Side-chain replacements in a minibinder against an Rrf2 family regulator

The target is an Rrf2 family transcriptional regulator from an Actinomycetota bacterium.

Target sequence: MERLSGMWGTSKSRWAVHLTRQSDYGVRAVLHLANLTYGDVVQTREIAAQESIPAKYLPSIIRTLARAGLIRTMRGNQGGVTLARPPEEINLREVIEAIEGPIVLVQCMKGPSQCAHEDDCTFLPVCEDIQGMMVSQLESTTFADLASGVDVKTRDAVKSASPGRKRSPRTVGRGGGSQLGPVT

Starting binder: MKEVDEELRRIRRERFRRIYERFEKLAEQMEERLKEAMEKGGNPEHLEILEEMYEEMPAFARFFKRLAEDN

Computed backbone of the complex, before any changes:
């Protein structure tokens, strides 16, 4: 049904990796910022509107990402959020782990466990291999890789935005998934 | 204006498609490693966990597919 909340088989206590709806929202929020000019500041509510993120969830996600050093928040009239580091320095692992906690596939990988026969365990090396493959791919996927390259043509076509400090609501064919439907 | 927006969506979807394909391939590689482990046999409780992981790999790939489809 909802891919975000059931993606990892939430009914199974032994599978400890959860890519939840909050992870999706966090990835979308960081990607939104990555599609802007680095250094641009935007308001949280603008991110929520353009990325179709429920407004009640985004503030806590923003706080979590800021605590992890991935975004920076600013208060005041010109306040909002911005990336804390260039998009090529931020990867998927960092965002997902900031929201979900460390990626650990099974409980016995969290440290000494109740597994009675760890000396002959052929199970743990497999889990370590799988976790390593997953973590490596997430780490090697930066938000620069994920960011759209459409901003050049979008800017030429729209050319309404000058300041760059605040993305034109349209805009922008780069960040928001619903740039196509301005008419409503 | 609609033509520009449609073209930008197409370009964006193509870029995300490549990212999704990388994660789909990763899921397939993880599935293969899990299948090999399950075929070797072992402790029944561990085999059950491996089977659960194997059944969840498509959902892992679908998380990234959704990101591609929503852009």

All structures and binding outcomes here are computed predictions, not measurements.

1. Q: What does I19L+E52D+F64W do to the starting binder?
A: Predicted binding is stronger, and this becomes the running best. As the binder resettles, Trp64 in its second helix keeps the phenylalanine's contact with target Leu138 and adds target Leu19 and Leu92. Binder Leu19, in the first helix, trades target Asp145 for Leu92 and Thr141, while Asp52 preserves the salt bridge to target Arg14. Fuller hydrophobic packing may explain the gain, though no replacement is tested alone.

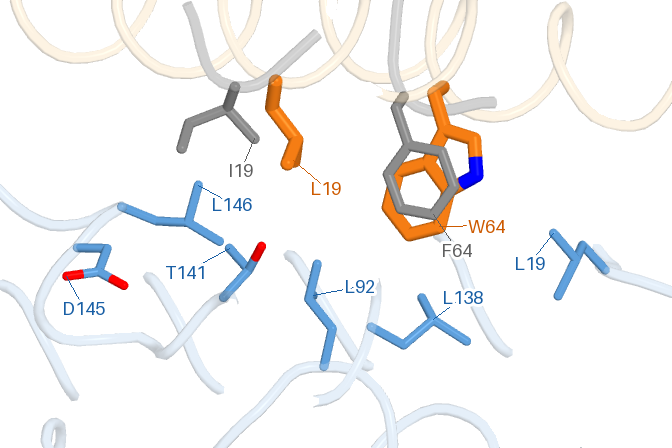
F64W and I19L near target Leu19, Leu92, Leu138 and Thr141, with old side chains gray, new ones orange and target residues blue. The close-ups each come from a single predicted structure, whose polar contacts are dashed; the text counts only contacts that most of the models share.

2. Q: How does L26F+R33E+L50S fare?
A: It scores below the running best. Phe26 exchanges target Gln137 for Met134, and Ser50 still meets target Phe123. Glu33 puts a negative charge beside target Asp129, where arginine formed a salt bridge. Repulsion may contribute, as may binder Met30 losing target Met133 and Met134 when the binder moves.

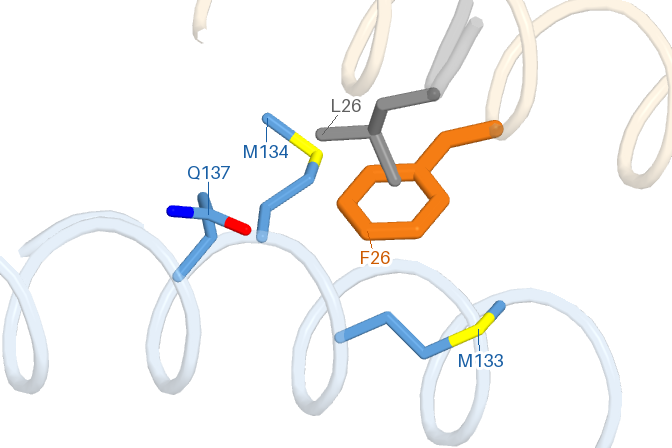
L26F beside target Met133, Met134 and Gln137.

3. Q: What about L8M, near the start of the first helix?
A: The prediction is about the same, so Leu8 stays. Neither side chain holds a consistent contact with the target, which probably leaves little to gain or lose.

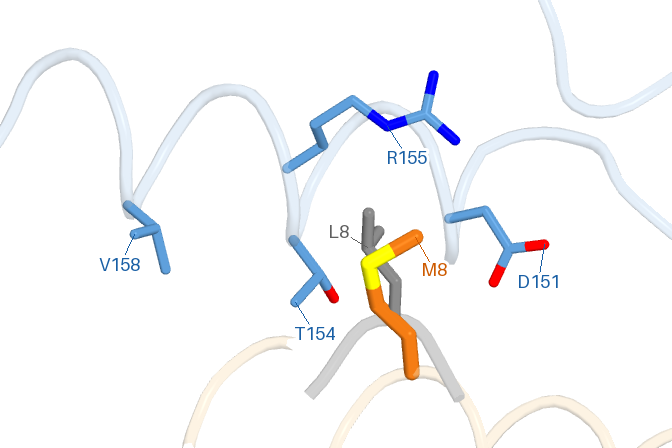
L8M with target Asp151, Thr154, Arg155 and Val158.

4. Q: What happens with R12A?
A: It scores above the running best and takes its place. Arginine lay against target Leu31 and formed a salt bridge with Glu51, whereas alanine only grazes target Leu31 and Leu146. The binder repositions, bringing its Phe16 against target Val27 and Leu146 and its Arg22 against target Gln137. Removing bulk may allow a fit worth more than the salt bridge.

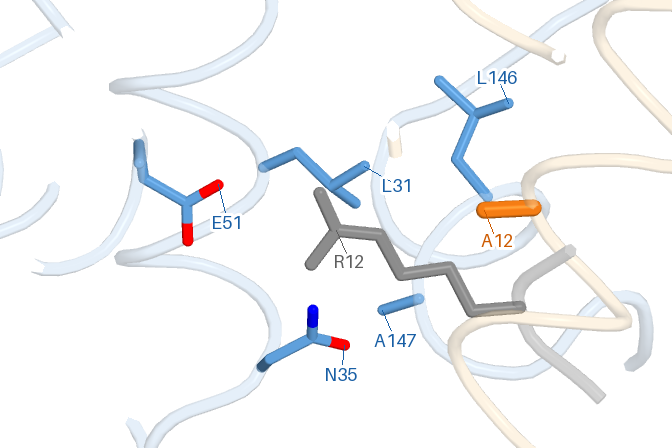
R12A near target Leu31, Glu51 and Leu146.

5. Q: What follows from A12Y+M38I+D52W?
A: Predicted binding is weaker. Tyr12 reaches target Asn35, but binder Phe16 loses target Val27 and Leu146, and Ile38 lacks methionine's contact with target Phe123. Trp52 lies against target Leu4, Trp8 and Arg14, giving up aspartate's hydrogen bonds to target Ser13 and the Arg14 backbone. Any of these losses could matter.

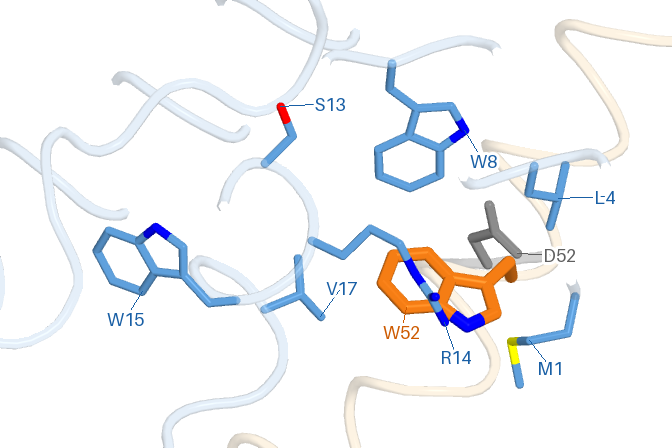
D52W among target Leu4, Trp8, Ser13, Arg14 and Trp15.

6. Q: Does A59V, in the second helix, make a difference?
A: Yes, it scores below the running best. Neither residue reliably touches the target, so contacts do not explain this. Valine's lower preference for helices is one possibility.

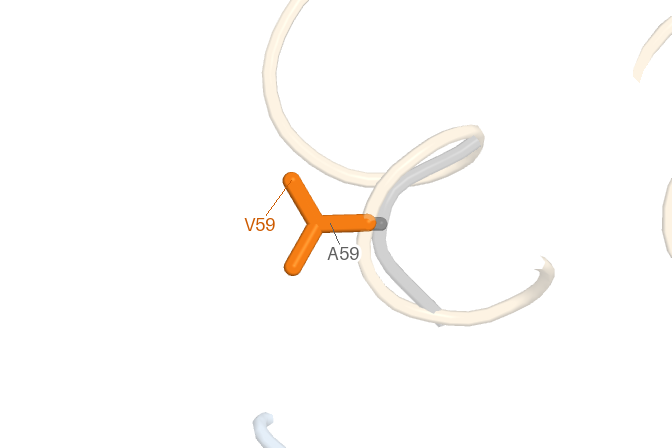
A59V, with no target residue close enough to be drawn.

7. Q: What is the effect of R33A?
A: The design scores about level, and Arg33 is retained. Alanine still touches target Val126 but loses the salt bridge to Asp129, suggesting that this charge pair adds little.

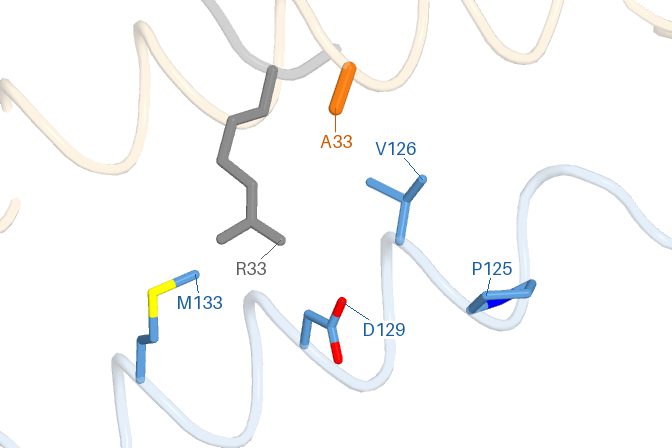
R33A beside target Val126 and Asp129.

8. Q: And A37S, toward the end of the first helix?
A: Predicted binding is essentially unchanged, so Ala37 stays. Both residues sit against target Thr122 and Phe123 and form a hydrogen bond with Thr122. Either small side chain appears to fit.

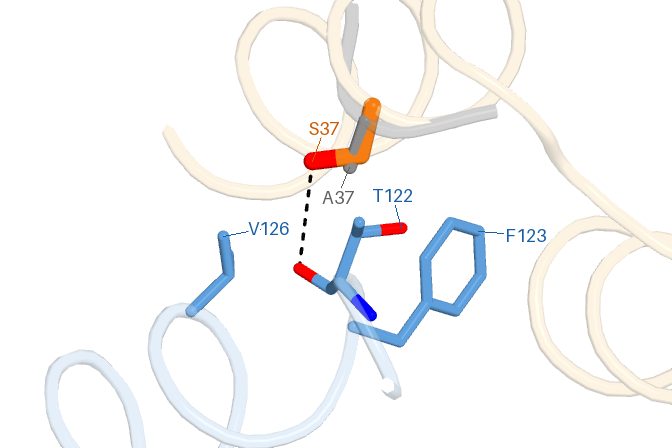
A37S near target Thr122, Phe123 and Val126.

9. Q: How does W64Y compare?
A: It scores far below the running best. Tryptophan nestles among target Leu19, Leu92, Ile96 and Leu138; tyrosine loses Leu19 and only brushes the others. The binder also shifts, loosening contacts at its Phe16 and Met30. A smaller ring probably underfills this hydrophobic pocket, and the hydroxyl may add a cost.

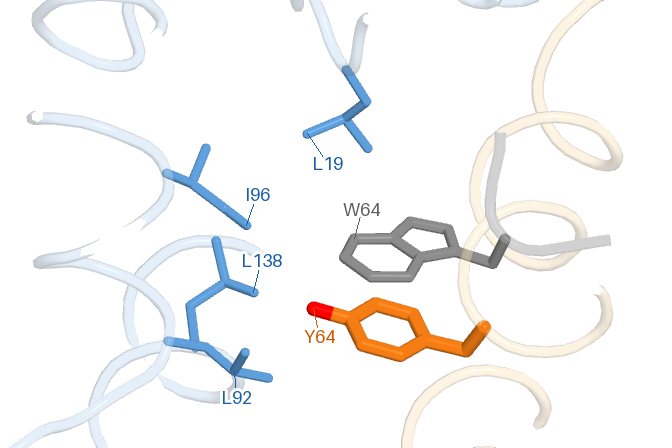
W64Y among target Leu19, Leu92, Ile96 and Leu138.

10. Q: What comes of R15T+A37T+M57V?
A: Predicted binding is much weaker. Thr15 keeps target Leu146 but loses the hydrogen bond to the backbone of target Gly149. Thr37 leaves target Thr122 and Phe123 for Val126, and Val57 lacks methionine's contacts with target Trp15 and Met134. All three new residues branch near the backbone, which may strain the helices, but their effects cannot be separated.

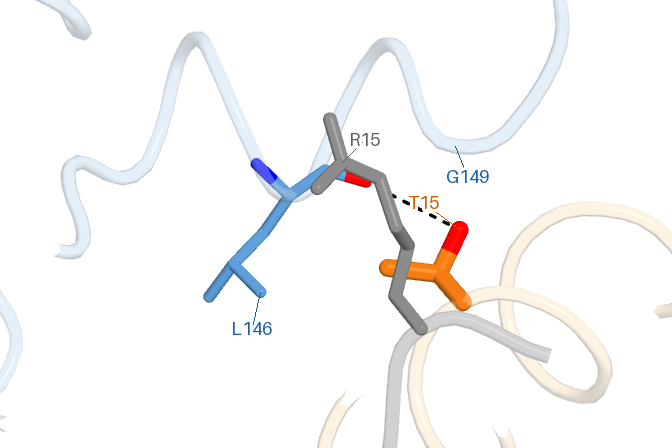
R15T near target Leu146 and Gly149, with the old binder overlaid on the new pose.

11. Q: Where does L8I+L34V+M57I land?
A: It scores below the running best. Ile8 picks up target Val150, but Val34 loses target Phe123 and Val126 and only skims Ile130. Ile57 keeps target Trp15 without reaching Met134. Shorter reach at binder positions 34 and 57 may outweigh the new contact.

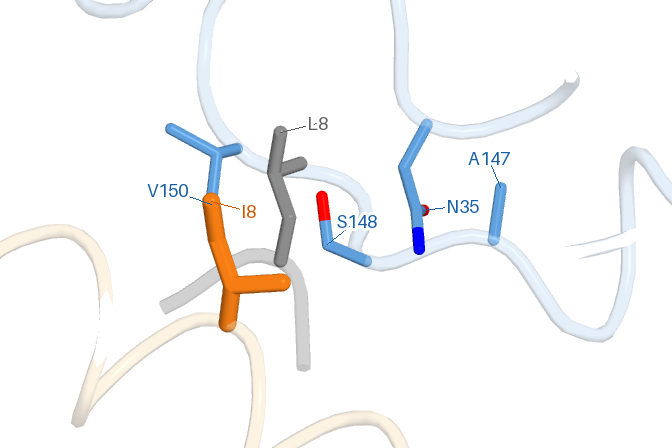
L8I near target Asn35, Ala147 and Val150.

12. Q: What does A12F+F16V+E56I do?
A: It scores far below the running best, and no reliable bound arrangement emerges, so the new contacts are unknown. Previously, Ala12 sat near target Leu31, Phe16 covered target Val27, Leu31 and Leu146, and Glu56 touched target Trp15. Adding bulk at 12 while removing it at 16 could spoil the fit, but that is conjecture.

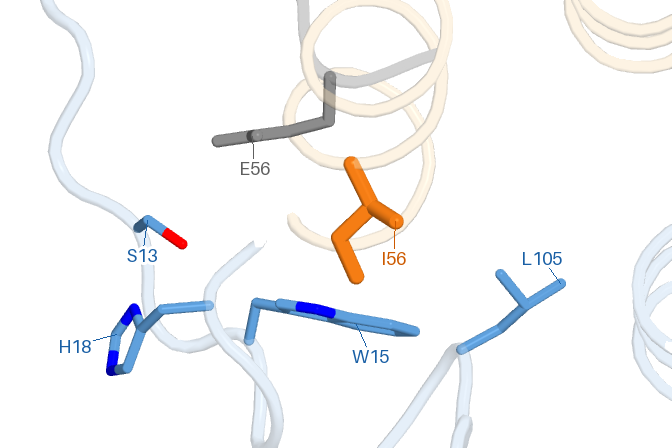
E56I with target Ser13, Trp15, His18 and Leu105.

13. Q: How about R33V+H46R+W64F?
A: Predicted binding is weaker. In a shifted arrangement, Val33 meets target Ile130 and Met133 instead of Val126 and Asp129, and Arg46 leaves target Cys121 and Phe123 for His117. Phe64 keeps target Leu92 and Leu138 but loses Leu19 and Ile96. This agrees with a preference for tryptophan, though the other replacements may contribute.

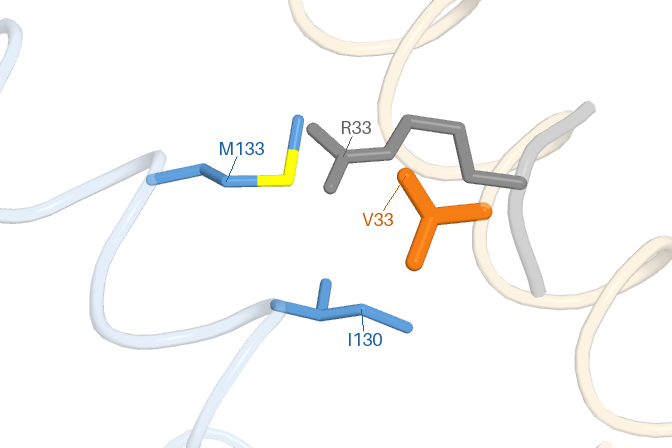
R33V near target Ile130 and Met133, with the old binder overlaid on the new pose.

14. Q: What happens with M30V, midway along the first helix?
A: The design scores below the running best. Methionine extends to target Trp15, Leu105 and Ile130. Valine keeps Ile130 and adds Met133, but misses the other two as the binder moves. A long, flexible hydrophobic chain seems to suit this site.

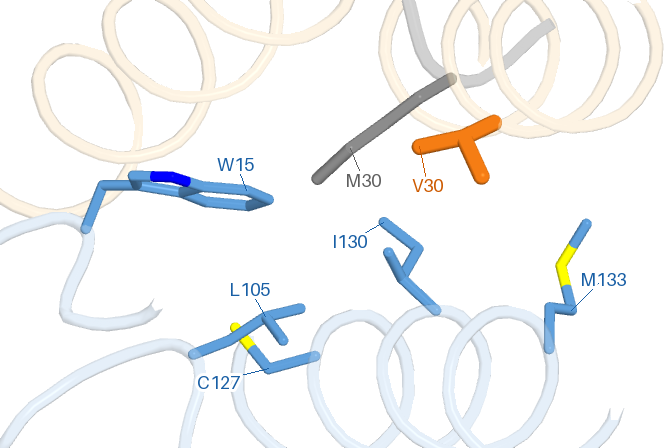
M30V among target Trp15, Leu105, Ile130 and Met133.

15. Q: What does E56G change?
A: The prediction is about even, and Glu56 remains. Glycine keeps only a faint contact with target Trp15, and binder Asp52 also loses its packing there. The glutamate side chain appears dispensable.

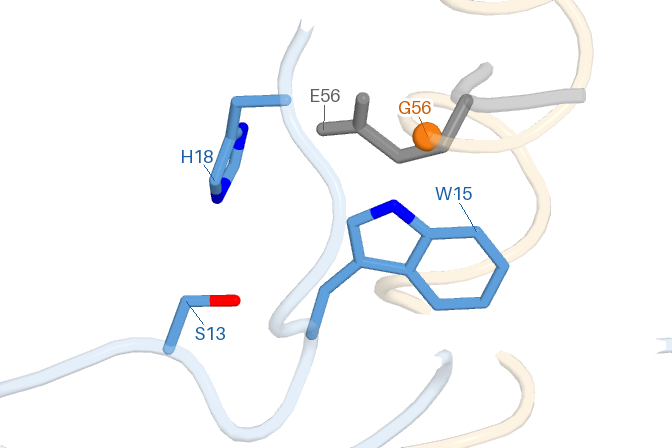
E56G beside target Ser13, Trp15 and His18.

16. Q: How does E7P+E56Q+M57E turn out?
A: Predicted binding is weaker. Pro7 loses target Val158 and may disturb the first helix. Gln56 and Glu57 both keep target Trp15, but Glu57 loses Met134 and brings charge to a hydrophobic site. Valine and isoleucine at 57 also missed Met134, though always alongside other replacements.

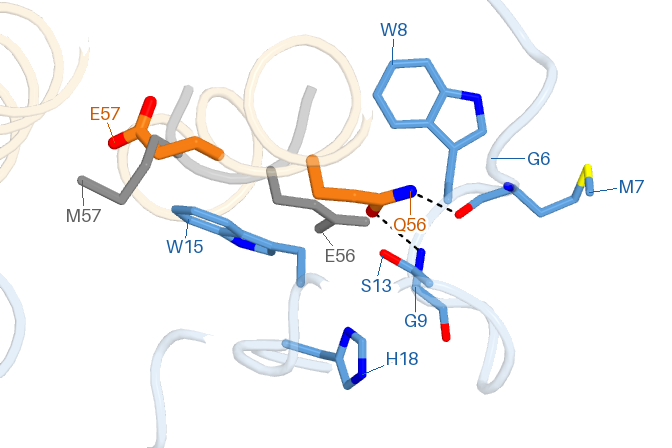
E56Q and M57E near target Trp8, Ser13, Trp15 and His18.

17. Q: What is the result of I49E?
A: It scores below the running best. Isoleucine rests against target Arg14 and Phe123. Glutamate instead forms a hydrogen bond with target His117, with no salt bridge to Arg14, and binder Met30 loses target Trp15 and Leu105 as the binder shifts. The polar contact apparently cannot make up for the lost packing.

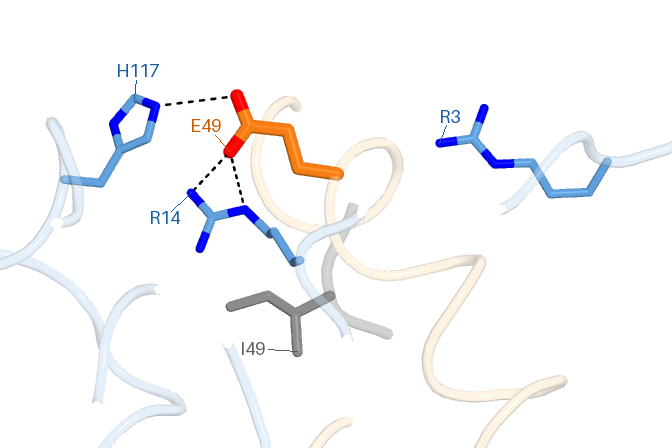
I49E near target Arg14 and His117, with the old binder overlaid on the new pose.

18. Q: What does R15K do?
A: Predicted binding holds steady, so Arg15 stays. Lysine keeps target Leu146 and adds Asp145, but loses the hydrogen bond to the backbone of target Gly149. That bond seems unnecessary with a long, positive side chain in place.

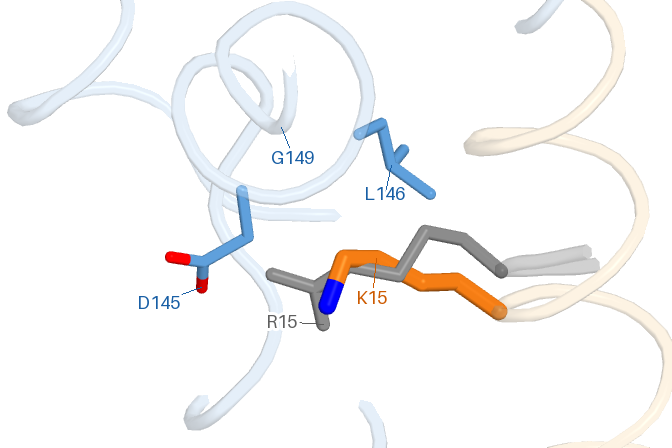
R15K beside target Asp145, Leu146 and Gly149.

The best design overall comes from step 4 and carries R12A+I19L+E52D+F64W. It scores far above the starting binder, with a confidently predicted interface.

Final binder: MKEVDEELRRIARERFRRLYERFEKLAEQMEERLKEAMEKGGNPEHLEILEDMYEEMPAFARFWKRLAEDN

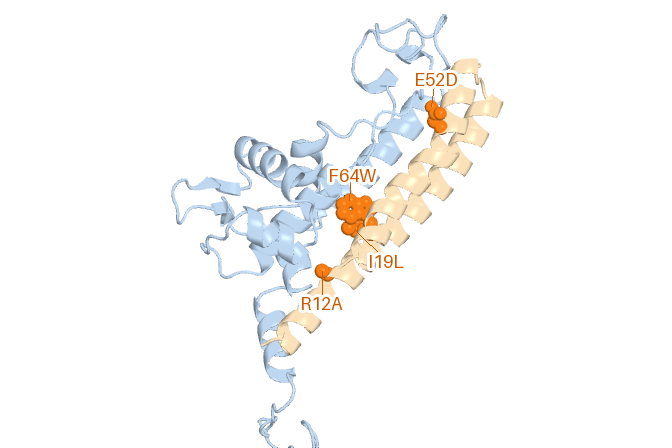
The whole final complex, with the target pale blue, the binder pale orange and side chains that differ from the start as orange spheres.

Against this target, the predictions favor well-fitted hydrophobic side chains on both binder helices. Single replacements give the clearest evidence: tryptophan at 64 for the pocket of target Leu19, Leu92, Ile96 and Leu138; methionine at 30 to reach target Trp15 and Leu105; isoleucine at 49 against target Arg14 and Phe123; and alanine at 12, which seems to let binder Phe16 settle against the target. Combined replacements suggest, less firmly, keeping binder Phe16, Leu34 and Met57, along with Asp52 for its hydrogen bonds to the target's Ser13–Arg14 loop.

The binder tolerates methionine at 8, lysine at 15, alanine at 33, serine at 37 and glycine at 56, each tried alone. The predictions argue against a smaller ring at 64, a shorter chain at 30, glutamate at 49 and valine at 59, and more tentatively against bulk at 12 or a negative charge facing target Asp129.